# Mutating a nanobody against an FCD domain-containing protein

The target was an FCD domain-containing protein from Gammaproteobacteria.

Target sequence: GEVAFAAVRVDELLLARANMEAMLVSLAIARGGDEWEADVLAKAHLLSKLEACDASEKMLDEWDLRHQAFHTAIVAGCGSYYLLQMRERLFDLAARYRFIWLRRT

Starting nanobody, numbered sequentially along the chain: QVQLVESGGGSVQAGGSLRLSCAASGRTSSIAAVAWFRQAPGKERENVAVIAFDPNFRYYAESVKGRFTISRDNAKNTVYLQMNSLKPEDTAVYYCAASLDEYTLSIREEYYDYWGQGTQVTVSS

Folding the sequences together gives this model.
């Protein structure tokens, strides 16, 4: 029914987002320079500091923020404004689907 | 898509240990996080633990901290829940659940797209 159809659409959305991310990472590796690499390493360091701690519920939000910052830093090296805009639209759409799911259940 | 099968449940006396397994099949490379939930009779289903896959990050509910350990064997596509110092209050059906969302880690069940059938854990006094 409607719930099953919506679940299939979310899977397709998340798959599309993952494929876009992989393409952007490949481009960033090909095009990124020293300043890009330094920023990626800084974000990776900040994220890694959370891996060793006993997480509280508040730390889940912090992990999400640092994890997203890390991936954003990586793809920022891709050199394409329009691809980055398309990426942001997929992230926004995924967030909207999560909001709808939370209200329905 | 993704299928999850729990195993390792059973009956044990208080103070004992059990190790639950959550074996994944299908499109396992798409899994971003796995969580364990449990539901005791007459109670709402609650989060027990979460493991994020990249990078590795672990969360535990306060009621199980220090007693339960979530871990992953990537080569076997299996997530484990090691449950030590078990109490009668841990009696429940335990479910593993998987999320394909790399960018949102949550203890809320609505964030998990795929669920196992559940395995019963019974802890007697």
């Amino acid at each position: 029914g409607e719930v099953a159809f919506a679940a299939v659409r979310v899977d397709e959305l998340l798959l599309a987002r993952a494929n876009m991310e992989a393409m952007l990472v490949s481009l960033a590796i090909a095009r990124g320079g020293d300043e890009w690499e330094a920023d990626v390493l800084a974000k990776a360091h900040l994220l890694s500091k959370l891996e060793a701690c006993d997480a509280s519920e508040k730390m889940l939000d912090e992990w999400d923020l640092r994890h997203q910052a890390f991936h954003t830093a990586i793809v920022a090296g891709c050199g394409s404004y329009y691809l980055l805009q398309m990426r942001e639209r997929l992230f926004d759409l995924a967030a909207r689907y999560r909001f709808i799911w939370l209200r329905r259940t | 898509q993704v299928q999850l099968v729990e195993s390792g449940g059973g009956s044990v006396q208080a103070g004992g240990s059990l190790r639950l397994s959550c074996a994944a099949s299908g499109r396992t490379s798409s899994i971003a996080a796995v969580a364990w939930f449990r539901q005791a009779p007459g109670k709402e289903r609650e989060n027990v633990a979460v493991i994020a896959f990249d990078p590795n990050f672990r969360y535990y509910a306060e009621s199980v901290k220090g007693r339960f350990t979530i871990s992953r064997d990537n080569a076997k596509n299996t997530v484990y829940l090691q449950m030590n110092s078990l109490k009668p209050e841990d009696t429940a059906v335990y479910y593993c659940a998987a999320s394909l969302d790399e960018y949102t880690l949550s203890i809320r069940e609505e964030y998990y797209d795929y669920w196992g059938q559940g395995t019963q854990v019974t802890v007697s006094s």

All structures and effects on binding here were computed, so they are informed guesses rather than measurements.

## 1. A32I

Ala32, in the binder's CDR1, had no steady contact with the target. It would seem that A32I lowered predicted affinity, so the starting nanobody remained the working design. The mutant could not be placed reliably on the target. A larger, branched side chain may have crowded neighbouring loops.

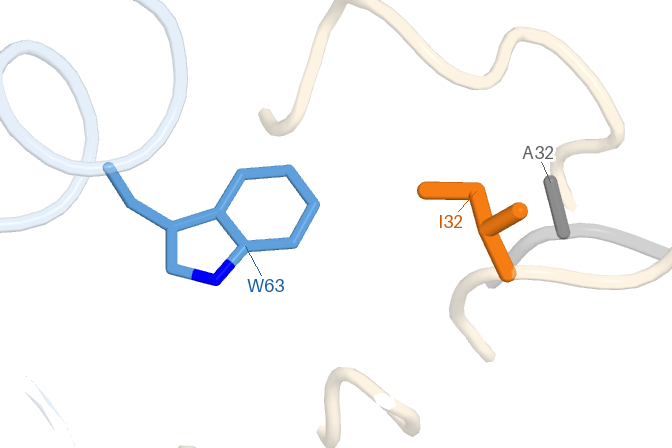
A32I near target Trp63, with the old side chain gray, the new one orange and target residues blue. These views use one predicted model apiece and draw its polar contacts as dashes; a bond that most other predictions lack is treated as absent in the text.

## 2. Y103N and T104S

In CDR3, Tyr103 lay against target Arg17, Glu21, His67, Gln68, His71 and Phe91, hydrogen-bonding to Glu21 and, through backbone, to Gln68. Binder Thr104 grazed target Asp64. The pair appeared beneficial to predicted binding and entered the working design.

Asn103 touched target Arg17 and made backbone hydrogen bonds to His67 and Gln68, while Ser104 brushed Asp64 and Gln68. The pose shifted, bringing binder Pro55 against target Ser48 and Leu50, though other CDR2 contacts were lost. Smaller side chains perhaps let the loop settle differently, but neither mutation can be credited alone.

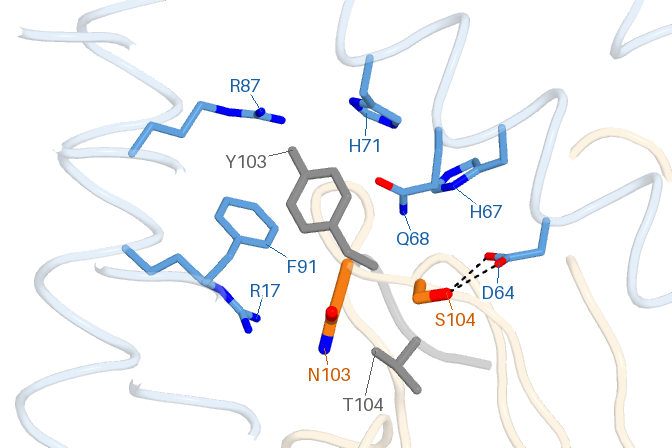
Y103N and T104S among target Arg17, Asp64, His67, Gln68 and Phe91.

## 3. Y59M

Tyr59, in CDR2, rested on target Ser56, Glu57 and Leu60. Modelled binding of Y59M was far weaker than that of the working design, and no dependable pose emerged. Flexible methionine probably could not replace the broad, rigid face of the ring.

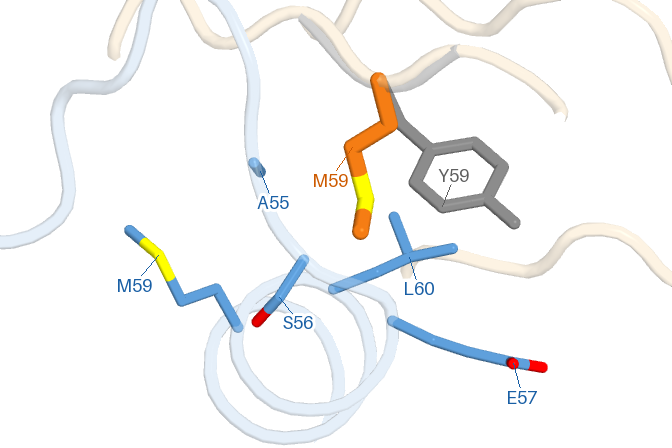
Y59M laid onto the earlier pose, beside target Ser56, Glu57 and Leu60.

## 4. E102D

Glu102, in CDR3, formed a salt bridge with target Arg17 and touched Glu21 and Phe91. E102D seemed to leave predicted affinity lower and was set aside. Aspartate kept those contacts, but its charge lay near target Glu21, and binder Asn103 lost its backbone hydrogen bond to target His67. Whether either change caused the drop was unclear.

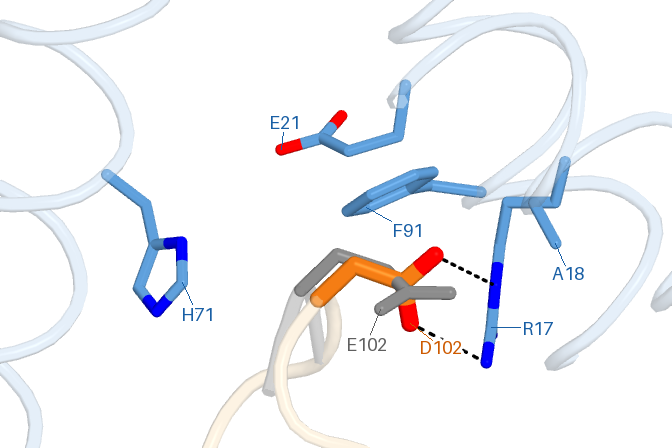
E102D beside target Arg17, Glu21 and Phe91.

## 5. P55Y and E110F

Pro55, in CDR2, nestled against target Leu47, Ser48, Leu50 and Trp63, while Glu110, in CDR3, touched target Phe99. The pair appeared highly detrimental to computed binding, leaving no trustworthy pose. Tyrosine may have fitted poorly in proline's compact site, although E110F could also have been responsible.

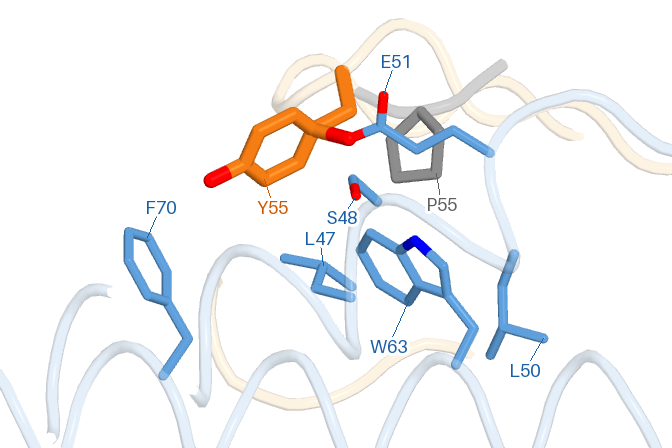
P55Y near target Leu47, Ser48, Leu50 and Trp63.

## 6. N56K and N103W

Binder Asn56 shared a backbone-to-backbone hydrogen bond with target Ala52. Binder Asn103 touched target Arg17 and made backbone hydrogen bonds to His67 and Gln68. This mutant's predicted binding fell far below the working design's, and its placement was uncertain. A bulky ring at 103 may have obstructed the shifted pose, but the lysine's effect could not be separated.

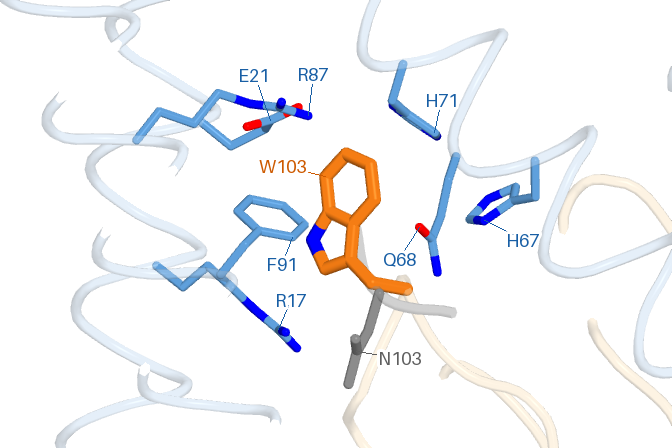
N103W among target Arg17, His67, Gln68 and Phe91.

## 7. P55F and I107P

Binder Pro55 sat against target Leu47, Ser48, Leu50 and Trp63, whereas Ile107, in CDR3, only skimmed target Glu57 and Leu60. Together the mutations seemed to leave modelled affinity much lower, with no reliable pose. Removing one proline and adding another could have reshaped either loop.

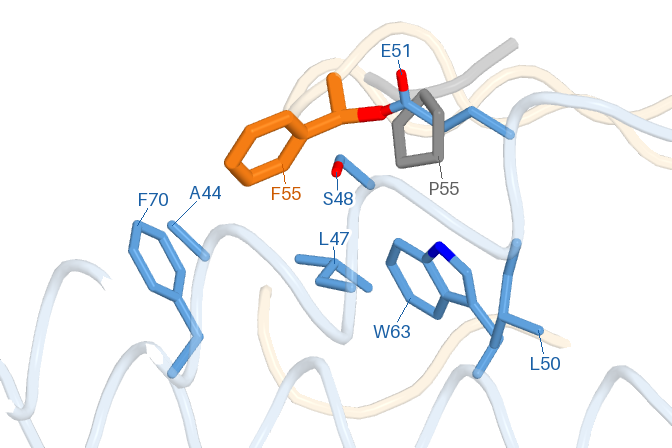
P55F near target Leu47, Leu50 and Trp63.

## 8. R27A and D113T

Arg27, in CDR1, grazed target Ala18. Asp113, in CDR3, touched target Leu14, formed a salt bridge with Arg17 and made a backbone hydrogen bond to Arg98. The pair appeared very damaging to predicted binding, and the mutant found no convincing placement. Losing the acid beside the target's arginines was the likelier cause, though it was not tested alone.

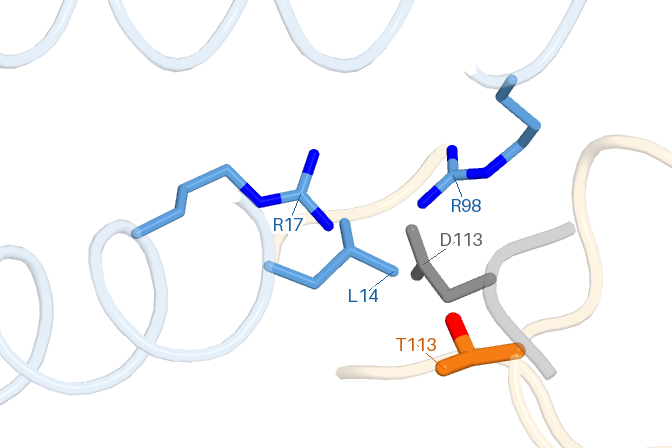
D113T beside target Leu14, Arg17 and Arg98.

## 9. E109P

Glu109, in CDR3, lay against target Leu102. Computed binding of E109P was stronger than that of the working design, so it was carried forward.

Proline kept the contact. Binder Glu110 gained one with target Arg98, and binder Tyr111 with target Ala95. Framework Arg45 exchanged its hydrogen bond to the backbone of target Leu102 for packing against that residue. A nonpolar ring plausibly suited leucine better than an acid did, and may have steadied the loop.

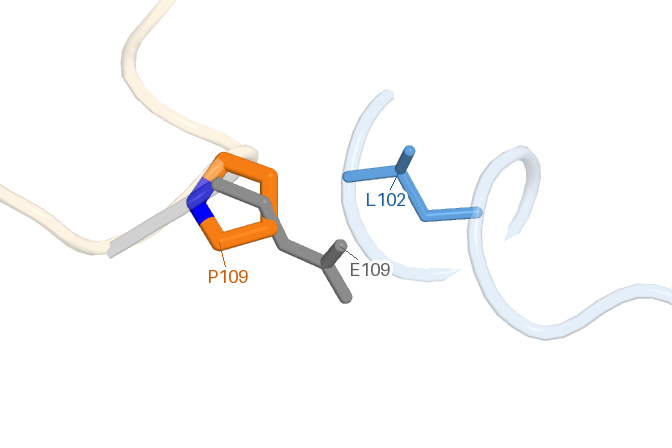
E109P beside target Leu102.

## 10. E102D

With Pro109 in place, binder Glu102 still paired with target Arg17, touched Phe91 and lay close to the like-charged Glu21. E102D seemed to leave predicted affinity about where it was and was not adopted. Aspartate preserved these contacts, although binder Asn103 lost its backbone hydrogen bond to target Gln68. Either acid could apparently serve Arg17 here.

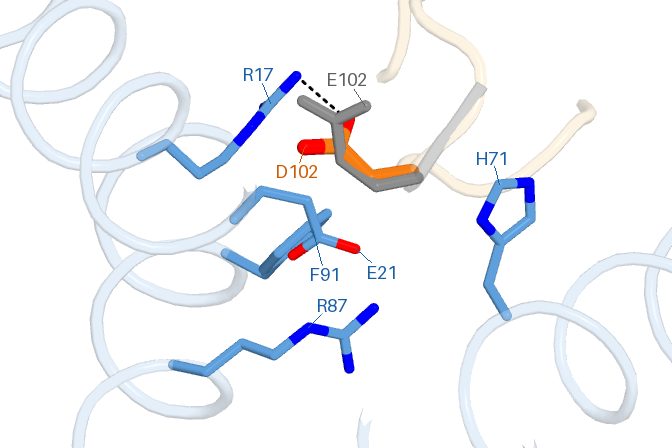
E102D with target Arg17, Glu21 and Phe91.

## 11. Y114N

Tyr114, at the end of CDR3, leaned on target Leu14. Y114N appeared severely detrimental to modelled binding. Asparagine made no steady target contact, and among other rearrangements binder Asp101 lost its backbone hydrogen bond to target His67. A short polar side chain probably could neither cover the leucine nor support the loop as the ring had.

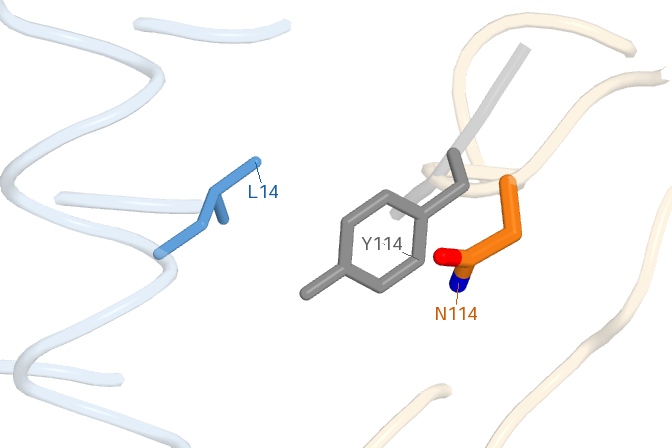
Y114N near target Leu14.

## 12. F57L

Phe57, in CDR2, contacted target Ala52, Ala55, Met59, Leu60 and Trp63. F57L was predicted to bind more strongly and became the working design.

Leucine retained all those partners. New backbone hydrogen bonds linked binder Pro55 to target Trp63 and binder Tyr112 to target Arg98, while that from binder Asn103 to target His67 disappeared. A smaller hydrophobic side chain may have let the nanobody seat more snugly on this nonpolar patch.

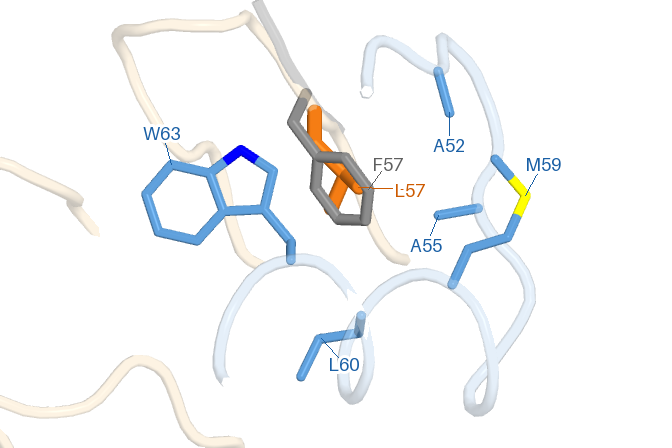
F57L among target Ala52, Ala55, Met59, Leu60 and Trp63.

## 13. P55I and Y59Q

Binder Pro55 touched target Leu47, Ser48, Leu50 and Trp63, with a backbone hydrogen bond to the last. Binder Tyr59 covered target Ser56, Glu57 and Leu60. The pair seemed to cut predicted affinity sharply, and no credible pose remained. Given the Y59M result, losing the tyrosine might have been enough, so isoleucine's contribution was unknown.

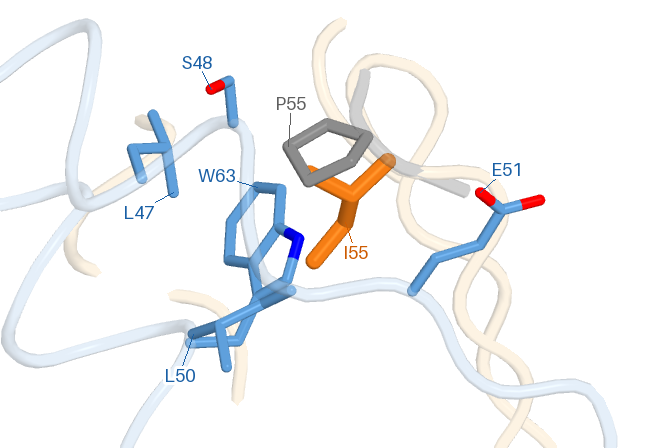
P55I laid onto the earlier pose, near target Leu47, Leu50 and Trp63.

## 14. S106V

Ser106, in CDR3, had no lasting target contact. S106V appeared inconsequential for computed binding, and serine stayed. Valine merely brushed target Asp64, whose charged side chain presumably offered little to a hydrophobic group.

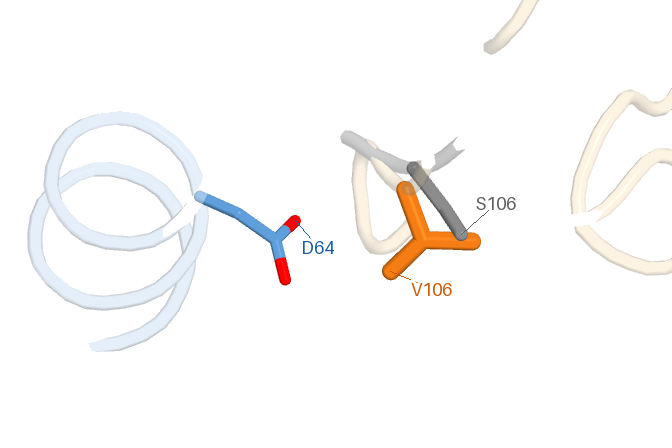
S106V near target Asp64.

## 15. P55V and L57K

Binder Pro55 adjoined target Leu47, Ser48, Leu50 and Trp63, and binder Leu57 met target Ala52, Ala55, Met59, Leu60 and Trp63. Predicted binding was far weaker than the working design's, with no well-defined pose. Placing lysine's charge on a nonpolar patch was probably costly, though losing proline may also have mattered.

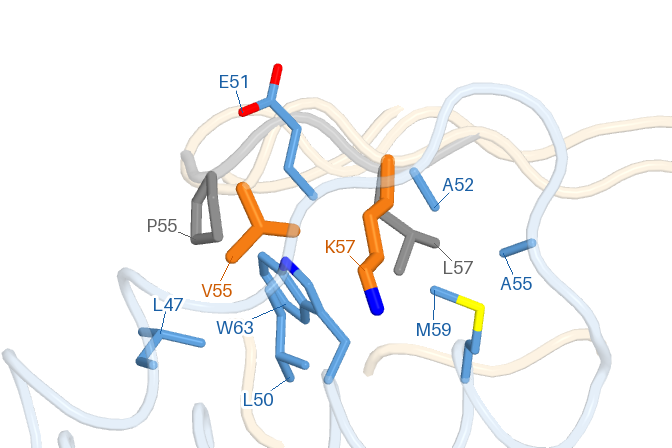
P55V and L57K laid onto the earlier pose, near target Leu47, Leu50, Met59 and Trp63.

## 16. E102D

In the design carrying Leu57, binder Glu102 retained its salt bridge to target Arg17 and its contacts with Glu21 and Phe91. E102D seemed to leave modelled affinity essentially unchanged, and glutamate was kept. Aspartate held the same partners, with its charge close to target Glu21. That proximity alone was therefore unlikely to explain the drop in mutant 4.

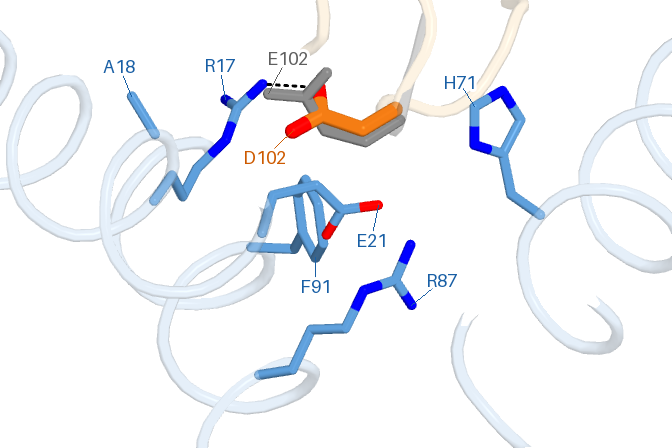
E102D near target Arg17, Glu21 and Phe91.

## 17. L100R and Y112R

In CDR3, Leu100 grazed target Arg17, and Tyr112 made a backbone hydrogen bond to target Arg98. The pair appeared detrimental to predicted binding and was dropped. Binder Arg100 only skimmed target Ala18, and binder Arg112 had no steady contact. Added positive charge near the target's arginines may have been unfavorable, but neither mutation was isolated.

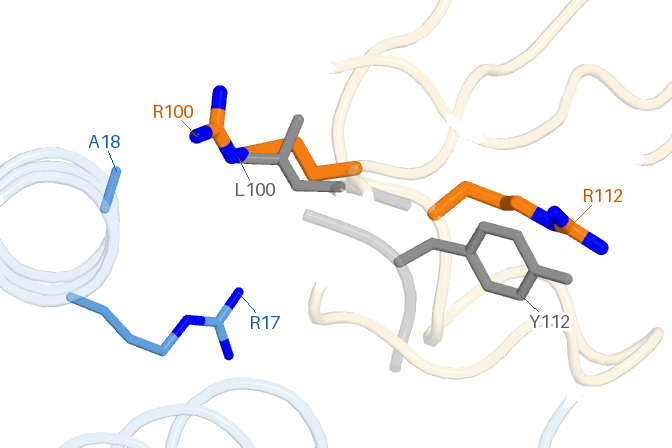
L100R and Y112R, shown with target Arg17 and Ala18.

## 18. D54L and P109T

Asp54, in CDR2, lightly touched target Leu47 and Trp63, and binder Pro109 rested on target Leu102. This mutant's computed binding was far weaker than the working design's. Binder Leu54 remained marginal, Thr109 lost steady contact, and Tyr112 lost its backbone hydrogen bond to target Arg98. Removing proline may have loosened CDR3, although D54L could have contributed.

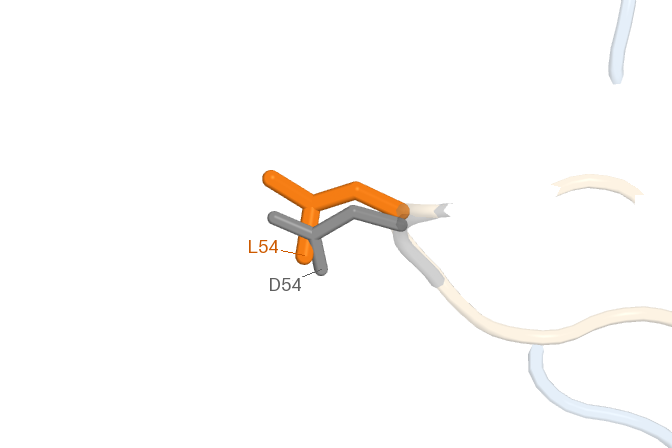
D54L, with no target residue close enough to be drawn.

## What the predictions favored

The best design was mutant 12, carrying F57L, Y103N, T104S and E109P. Its predicted binding was far better than the starting nanobody's, and its interface was modelled with moderate confidence.

Final sequence: QVQLVESGGGSVQAGGSLRLSCAASGRTSSIAAVAWFRQAPGKERENVAVIAFDPNLRYYAESVKGRFTISRDNAKNTVYLQMNSLKPEDTAVYYCAASLDENSLSIRPEYYDYWGQGTQVTVSS

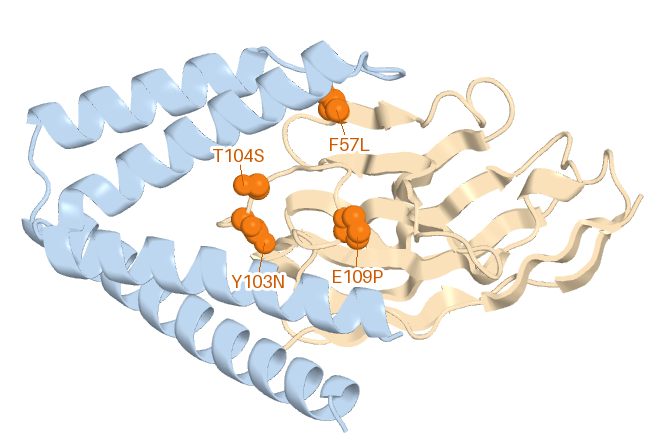
The final complex, with the target pale blue, the binder pale orange and side chains that differ from the start as orange spheres.

In CDR2, the predictions favored compact nonpolar side chains around target Trp63: proline at binder position 55 and leucine at 57. Tyrosine was preferred at 59, over target Ser56, Glu57 and Leu60. Backbone hydrogen bonds from binder Asn56 and Arg58 also held the target's Ala52 loop. Every mutant lacking Pro55 fared badly, though each carried another mutation.

In CDR3, they favored acids at 102 and 113 facing target Arg17, with glutamate never bettered by aspartate at 102. They also favored the smaller Asn103 and Ser104 as a pair, proline at 109 against target Leu102, and tyrosine at 114 against target Leu14. Binder Leu105, lying on target Leu60, Trp63 and Asp64, and framework Arg45 and Trp115, near target Leu102, contributed contacts but were never varied.

The clearest things to avoid, by these predictions, were giving up the tyrosines at 59 and 114 and adding bulk at 32. Paired mutations argued more tentatively against tryptophan at 103, charge at 57 and extra positive charge near target Arg17 and Arg98.